Interviewer: What stands out on this target's surface?

Designer: F92, an exposed aromatic residue in a loop of the target, a DUF4143 domain-containing protein from Alistipes. Around it lie target residues G90 and D91, the positive R87, R94 and K95, and the acidic E109 and D110. The chain shown may be only one domain.

Interviewer: Here are the starting sequences, numbered sequentially along each chain. The binder is a nanobody.

Target: MRNVRLNFRQQERSHLMENMIYNDLIRRGYSVDVGIVELTRIIEGRRRSSQYKIDFVVNVGNDKLYIQSALHVDTPEKKAQETFSLRNTGDFFRKIVVLDGNSKPWTDEDGVMYVGVIPFLLEDIVAEAIG

Starting binder: QVQLQESGGGLVQAGGSLRLSCAASGRTFSDATMGWFRQAPGKEREFVAAIARDPSSTKYVDSVKGRFTISRDNSKNTVYLEMNSLKPEDTAVYYCGASESPSYRYPEPDRYDYWGQGTQVTVSS

Folding the sequences together gives this model.
């Protein structure tokens, strides 16, 4: 039962964080959609398609940016998992990962920005990323 | 093995037009970011234009916006640079580059994994 309780609390925290991010984006007046990334691969001679979700697509004039929420990205494997959809949009728009906690903004070698949810809520990170 | 080959360069009068092509062989680059760079004598290689996997996603250096158009034809494994209203300051060797990493760092030459040999563009006044 301990593993079930831990998973339930993590799911609850993840939903809370997504709601906080969404409400903050709406409060600031941004246009927000859900993103879908479709990938098609050839596996054993047969075409296969998969769809991956992006939590938030923020539209700002002719610009847009993609936001994914994640509790953490503390291993390369978790980072790859949480950013997979962002890295496969096939365009040049900005990508942001909002992490649990208070991490200050930082950018990885491919230009993906990471920021804690606390700084995200306190500052207008979308305006700074577009700016 | 893997090769990018630029073509379409030459001598043209100011105000004229040229169309550069970059044909890839040895592999398909339909998922890659493709870029055009140029290098004038005594200068570093500078960014000109880039096109993402989504061909509607394009970027340009400010000095060529409205005059140059990058496009791609994945069926021919080829990327193009249409250059209009050419100026003497556009004179350079033009290079095609390919990057297999999705990256916001498209203007940075070190993000490109493959390069062509270059094609000379000379714009006379």
């Amino acid at each position: 039962m301990r593993n079930v309780r831990l998973n339930f609390r993590q799911q609850e925290r993840s939903h809370l964080m997504e709601n906080m991010i969404y409400n903050d984006l709406i409060r600031r007046g941004y246009s927000v959609d859900v993103g879908i990334v479709e990938l098609t691969r050839i596996i054993e001679g047969r075409r296969r398609s998969s769809q991956y979700k992006i939590d938030f697509v923020v539209n700002v004039g002719n610009d847009k940016l993609y936001i994914q929420s994640a509790l953490h990205v503390d291993t390369p494997e978790k980072k790859a998992q949480e950013t997979f959809s962002l890295r496969n949009t096939g365009d040049f728009f900005r990508k942001i990962v909002v992490l649990d906690g208070n991490s200050k903004p930082w950018t990885d070698e491919d230009g993906v920005m990471y920021v804690g949810v606390i700084p995200f809520l306190l500052e207008d990170i979308v305006a700074e990323a577009i700016g | 093995q893997v090769q990018l080959q630029e073509s379409g360069g030459g001598l043209v009068q100011a105000g004229g037009s040229l169309r550069l092509s970059c044909a890839a062989s040895g592999r398909t680059f339909s998922d890659a970011t493709m870029g055009w760079f140029r290098q004038a004598p005594g200068k570093e290689r500078e960014f000109v234009a880039a096109i993402a996997r989504d061909p509607s996603s394009t970027k340009y250096v400010d000095s060529v916006k409205g005059r140059f158009t990058i496009s791609r034809d994945n069926s021919k494994n080829t990327v193009y640079l249409e250059m209009n209203s050419l100026k003497p300051e556009d004179t350079a060797v033009y290079y095609c580059g390919a990057s297999e990493s999705p990256s916001y760092r498209y203007p940075e030459p070190d993000r490109y994994d493959y390069w062509g040999q270059g094609t000379q563009v000379t714009v006379s006044s």

Interviewer: How does this baseline sit on the target?

Designer: Binder residues T33, A50, A52, K59, Y104 and Y106 all contact target F92. Binder R53 and D54 reach the N88–G90 stretch, while R105 and R111 face target E109 and D110. Every structure and outcome we discuss is a model's prediction; no experiment has tested any of them.

Interviewer: The first mutant pairs D to S at position 54 with Y to L at position 106. D54, in CDR2, shares a backbone-to-backbone hydrogen bond with target G90; Y106, in CDR3, packs against F92. Is binding preserved, improved or reduced?

Designer: Reduced, by prediction, so the baseline stays. Neither new side chain is placed reliably. Leucine lacks tyrosine's aromatic ring, which may weaken the F92 contact, but the pair doesn't show which substitution costs more.

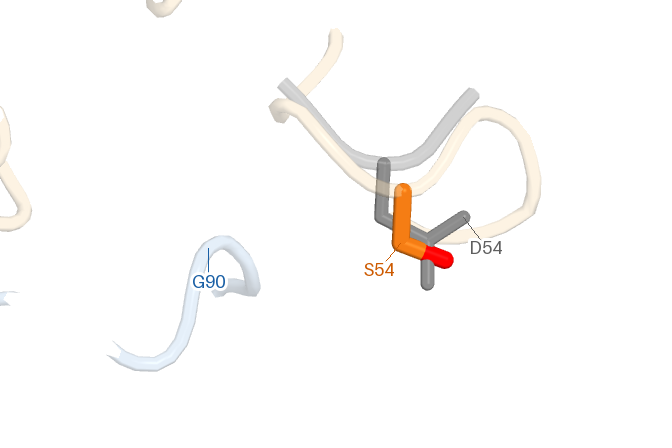
D to S at position 54, near target G90, with the old side chain in gray, the new one in orange and the target in blue. Here and below, any dashes link polar atoms that lie close in one sampled model; only those that persist from model to model count as bonds in the text.

Interviewer: Next, T to I at position 33 in CDR1, with A to M at position 52 in CDR2. T33 touches F92; A52 touches D91 and F92. Any binding benefit?

Designer: None; the pair is a large predicted liability, and the baseline is unchanged. The model can't settle either residue. Both newcomers are bulkier, so crowding around F92 is a plausible cause, though the two effects can't be separated.

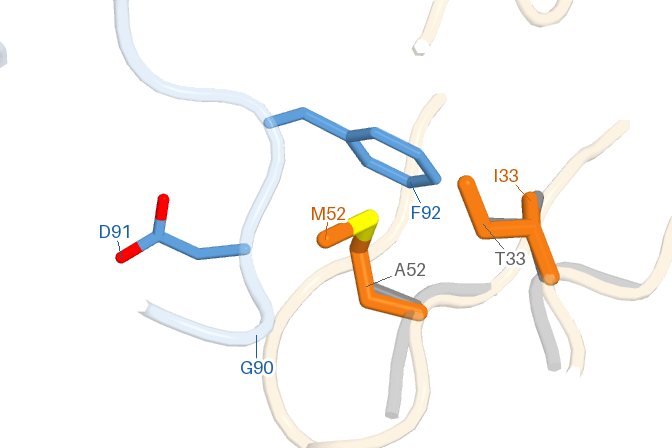
T to I at position 33 and A to M at position 52, laid onto the earlier design's pose, near target G90, D91 and F92.

Interviewer: In CDR3, S to D at position 103 joins Y to S at position 106. S103 only grazes target F92 and D110, while Y106 packs on F92. Is this mutant likely to be harmful?

Designer: Yes, very harmful in the predictions, and it is set aside. Neither replacement has a dependable position. Serine offers F92 far less surface than tyrosine, and D103 may put a negative charge near target D110. Either could contribute.

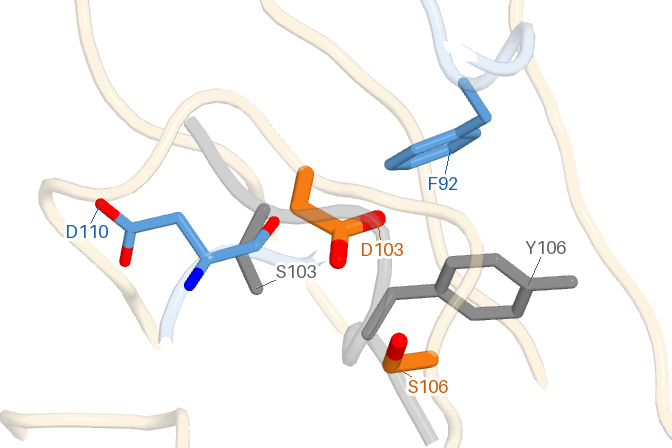
S to D at position 103 and Y to S at position 106, laid onto the earlier design's pose, near target F92 and D110.

Interviewer: Now R to S at position 53 in CDR2, plus R to W at position 105 in CDR3. R53's side chain hydrogen-bonds to the backbone of target N88 and packs on G90; R105 packs on E109. A better binder or a worse one?

Designer: A worse one, as modelled, so the baseline holds. The new contacts are unresolved. Both substitutions remove a positive charge, and losing R105's may matter beside acidic E109, but the blame can't be divided.

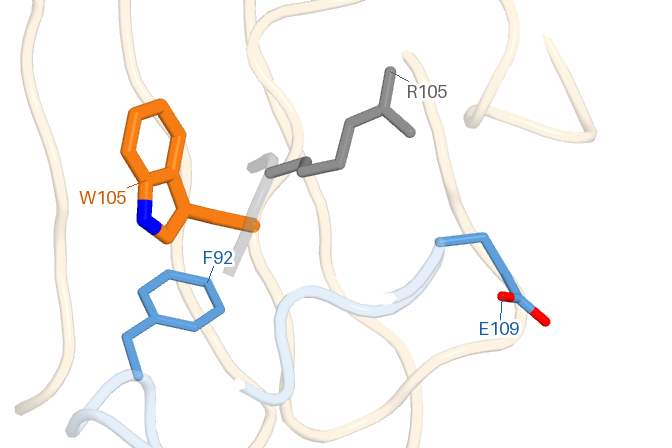
R to W at position 105, near target F92 and E109.

Interviewer: P to V at position 102, in CDR3, is a single substitution. P102 packs on target R87. Is binding preserved, improved or reduced?

Designer: Preserved: the predicted binding is about the same, and the mutant isn't carried forward. V102 turns from R87 to F92, and Y104 also picks up F93. Swapping one small nonpolar side chain for another probably gains little overall.

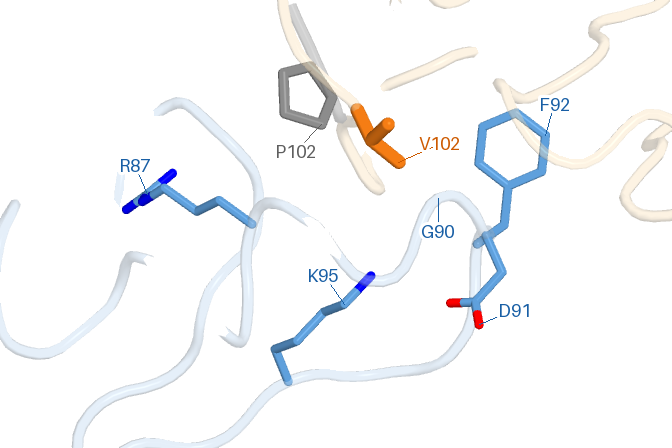
P to V at position 102, near target R87, G90, D91, F92 and K95.

Interviewer: At the same position, P to Y, again replacing the proline that rests on R87. Any benefit?

Designer: Yes, a clear predicted benefit, and this mutant becomes the baseline. Y102 keeps R87 and adds target K95, D110 and V112. A large aromatic side chain with a polar hydroxyl likely suits this mixed patch better than a small nonpolar one.

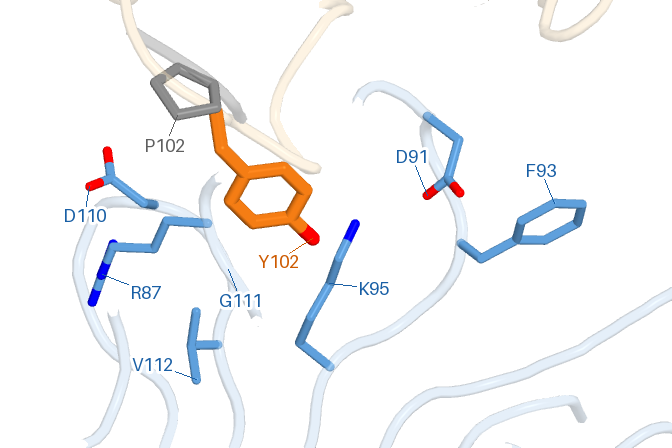
P to Y at position 102, near target R87, D91, F93, K95, D110, G111 and V112.

Interviewer: With Y102 in place, A to G at position 52 is combined with Y to I at position 106. A52 packs on D91 and F92, Y106 on F92. Likely harmful?

Designer: Yes, severely so by prediction; the baseline remains. No reliable contacts emerge for either residue. Both substitutions remove side-chain bulk, and isoleucine also loses the aromatic ring, so a weaker hold on F92 is a reasonable inference for the pair.

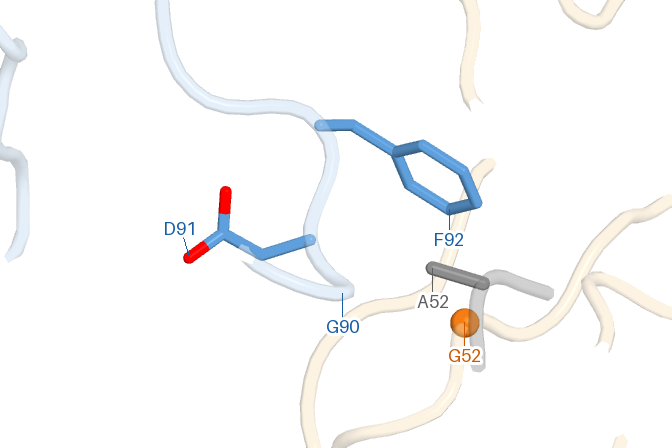
A to G at position 52, near target G90, D91 and F92.

Interviewer: Then R to Y at position 105, alone. In this baseline, R105's side chain hydrogen-bonds to the backbone of target D108 and E109. Does that make a better or a worse binder?

Designer: A worse binder, the model expects, so it is dropped. Y105 moves onto F92 and the whole pose shifts. S103 gains contacts with R87, but Y102 loses R87, K95 and D110, and binder D54 ends up near the like-charged D91. Giving up a positive charge beside an acidic stretch probably hurts.

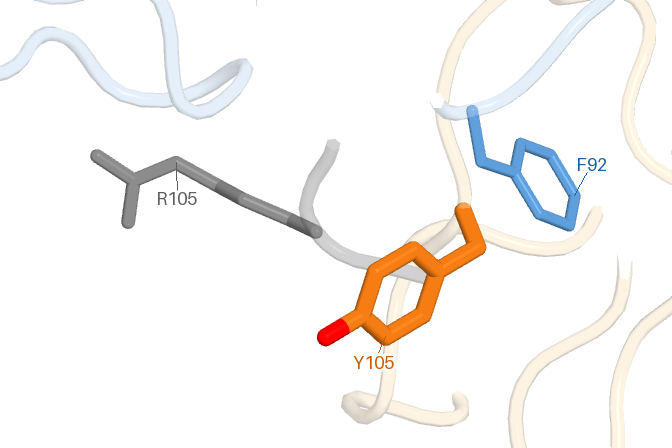
R to Y at position 105, with the old binder laid onto the new pose, near target F92.

Interviewer: A to G at position 52 returns, this time with R to A at position 111 in CDR3. A52 packs on D91 and F92; R111 forms a salt bridge with target D110. Is binding preserved, improved or reduced?

Designer: Strongly reduced, in the predictions, and the baseline stands. G52 just brushes G90 and F92, and A111 has no lasting contact. R105 picks up D110, evidently without making up the loss. Alanine can't form a salt bridge, though glycine may share the blame.

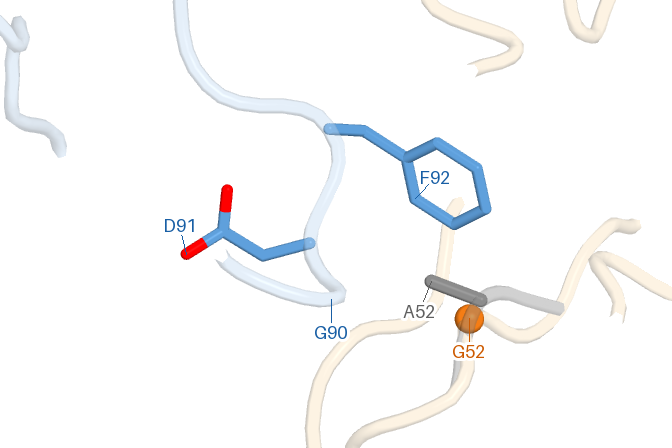
A to G at position 52, near target G90, D91 and F92.

Interviewer: D to E at position 110 concerns the binder's own D110, in CDR3, not the target's. It has no steady contact with the target. Any benefit?

Designer: No benefit and no harm predicted; the baseline is kept. E110 makes no steady contact either. The charge is the same and the residue sits clear of the target, so a neutral result is unsurprising.

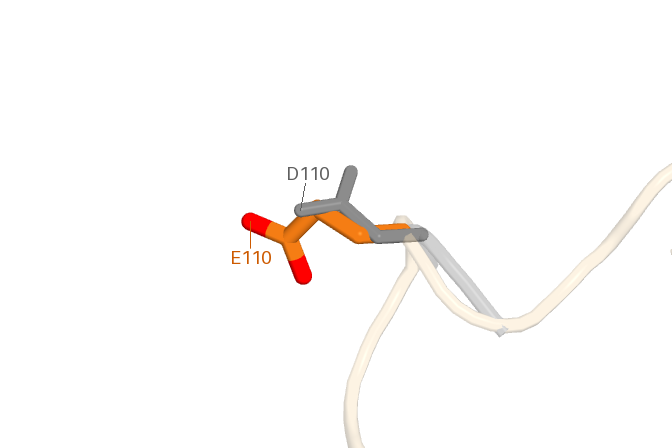
D to E at binder position 110, with no target residue close enough to be drawn.

Interviewer: Back in CDR2, D to L at position 54, alone. D54 pairs backbone to backbone with target G90. Likely harmful?

Designer: No, likely neutral: predicted binding is about equal, and the baseline doesn't change. L54 keeps that backbone hydrogen bond and also packs on G90. The bond doesn't depend on the side chain's charge, which may be why leucine is tolerated.

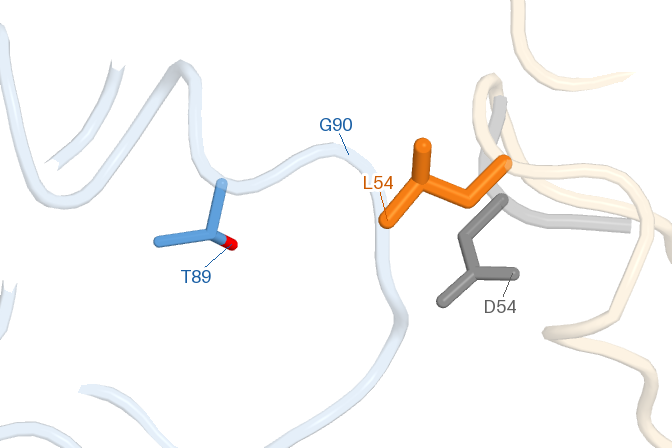
D to L at position 54, near target T89 and G90.

Interviewer: The same D to L at position 54 now comes with S to N at position 103. S103 only skims F92 and D110. A better or a worse binder?

Designer: A better one, by prediction, and it becomes the new baseline. L54 behaves as before, while N103 still only skims F92 and D110. Since leucine alone is neutral, asparagine seems to matter, by itself or together with L54. The contacts don't explain how.

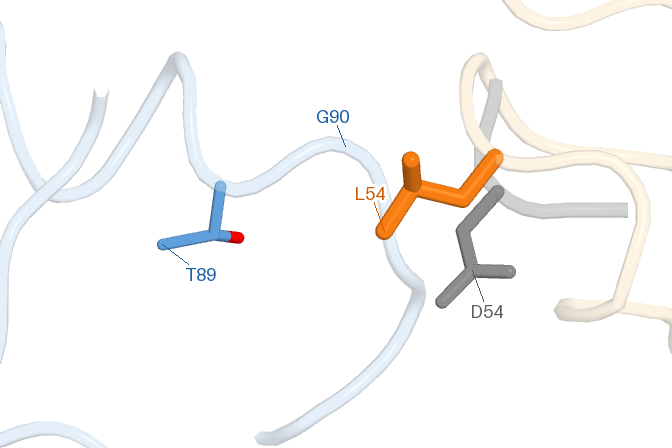
D to L at position 54, in the mutant that also carries S to N at position 103, near target T89 and G90.

Interviewer: R to K at position 111. R111 now has salt bridges with target E109 and D110, and its side chain hydrogen-bonds to E109's backbone. Is binding preserved, improved or reduced?

Designer: Reduced, the model suggests, so arginine stays. K111 hardly reaches E109, though R105 gains a hydrogen bond to D108's backbone. Lysine is also positive, so charge alone doesn't appear to be enough; arginine's larger polar head may hold this acidic edge better.

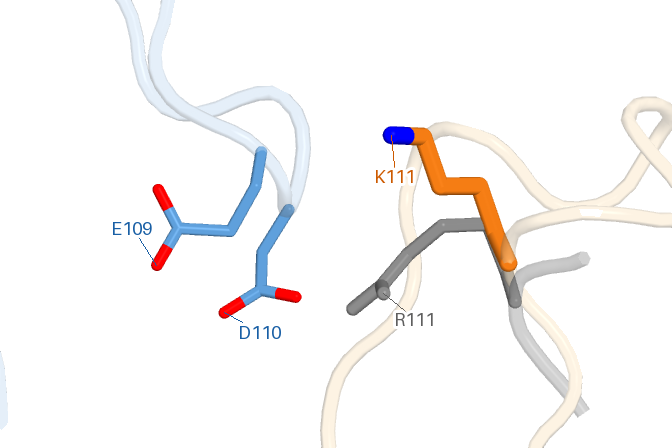
R to K at position 111, near target E109 and D110.

Interviewer: S to I at position 101, in CDR3. S101 makes only slight contact with target D110. Any benefit?

Designer: None, and no predicted harm; the baseline is retained. I101 lies lightly against R87 and N88 instead. One marginal contact replaces another, which fits the flat result.

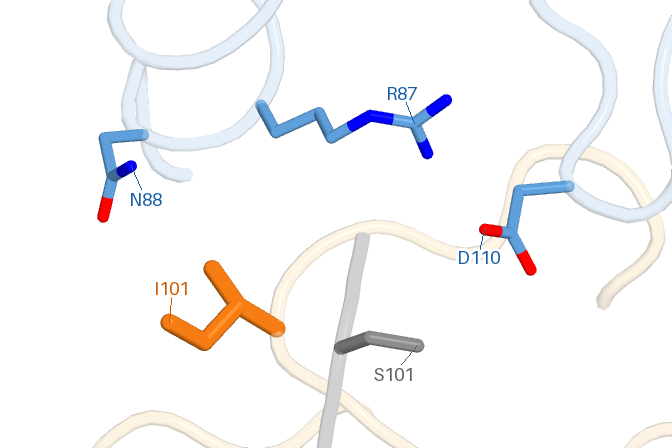
S to I at position 101, near target R87, N88 and D110.

Interviewer: R to Y at position 105 with Y to F at position 106. R105 hydrogen-bonds to E109's backbone and packs on E109, D110 and G111; Y106 packs on F92. Likely harmful?

Designer: Yes, very harmful as predicted, and it goes no further. Y105 takes over F92, and F106 moves to D110. S57 and N103 gain contacts, but Y102 loses R87, K95 and V112. Losing arginine's charge beside the acidic residues likely contributes, but the pair leaves each share open.

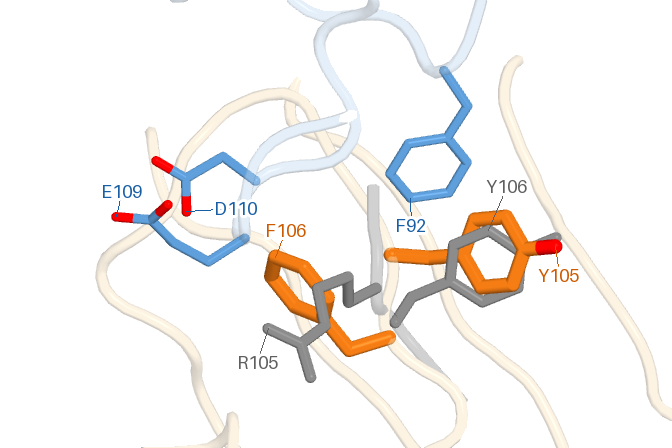
R to Y at position 105 and Y to F at position 106, with the old binder laid onto the new pose, near target F92, E109 and D110.

Interviewer: And R to Y at position 105 by itself, removing those same contacts with E109, D110 and G111?

Designer: A much worse binder, in the model's view; the baseline survives. Y105 again goes to F92, the pose shifts, and Y102 loses K95, D110 and V112. New contacts from S57, Y104 and Y106 don't compensate. So this substitution alone is enough for a large predicted loss, consistent with a need for positive charge here.

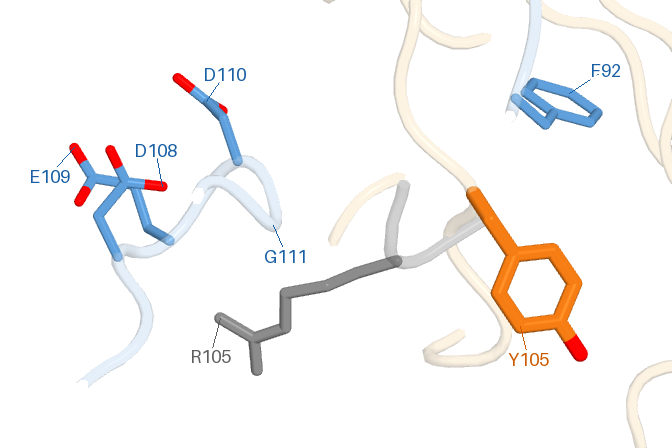
R to Y at position 105, near target F92, D108, E109, D110 and G111.

Interviewer: That leaves Y to F at position 106 on its own, where Y106 packs on F92. Is binding preserved, improved or reduced?

Designer: Reduced, by prediction, and tyrosine stays. F106 still packs on F92, so the aromatic contact alone isn't sufficient. The missing hydroxyl is the only chemical difference, but the contacts don't show what it does.

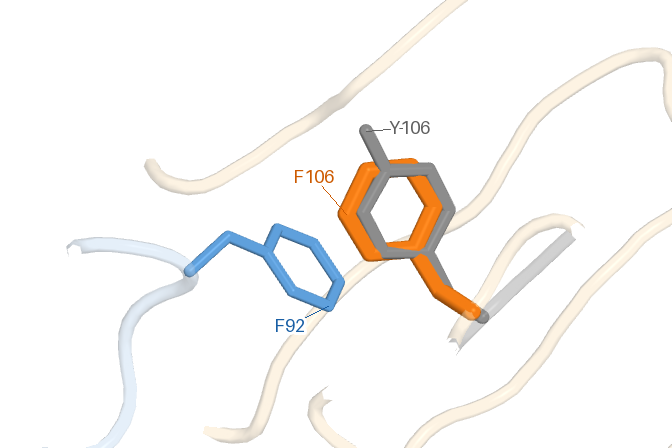
Y to F at position 106, near target F92.

Interviewer: Which design comes out on top?

Designer: The baseline carrying Y102, L54 and N103. It is predicted to be far better than the starting binder, with moderate confidence in its modelled interface.

Final binder: QVQLQESGGGLVQAGGSLRLSCAASGRTFSDATMGWFRQAPGKEREFVAAIARLPSSTKYVDSVKGRFTISRDNSKNTVYLEMNSLKPEDTAVYYCGASESYNYRYPEPDRYDYWGQGTQVTVSS

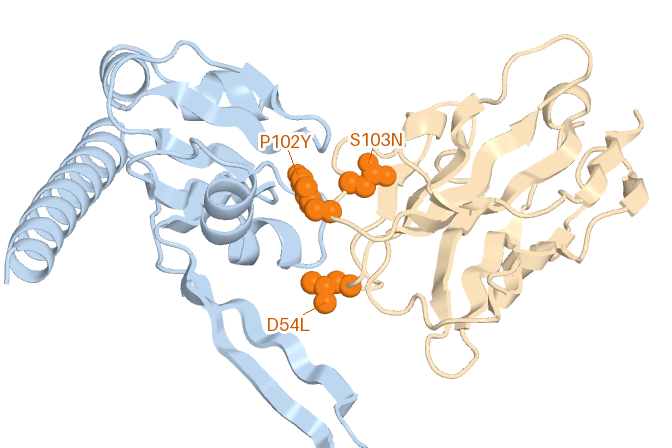
The whole final complex, with the target in pale blue, the binder in pale orange and the changed side chains as orange spheres.

Interviewer: What does this target want from a binder?

Designer: The predictions favor a tyrosine at position 106 against F92: leucine, serine, isoleucine and phenylalanine all appear in weaker mutants, and phenylalanine fails there alone. They favor arginine at 105 and 111, facing E109 and D110. Tyrosine at 105 is harmful by itself, and so is lysine at 111.

At 102, a large aromatic with a hydroxyl looks best for the patch around R87 and K95; valine merely matches proline. At 54, leucine is acceptable, and it helps when N103 accompanies it.

Keeping small A52 and T33 beside F92, and R53 near N88, seems prudent, but those positions changed only in combinations, so their individual importance is uncertain. Positions 101 and 110 of the binder tolerate the one substitution tried at each. Above all, the predictions advise against trading the arginines for more aromatic contact with F92.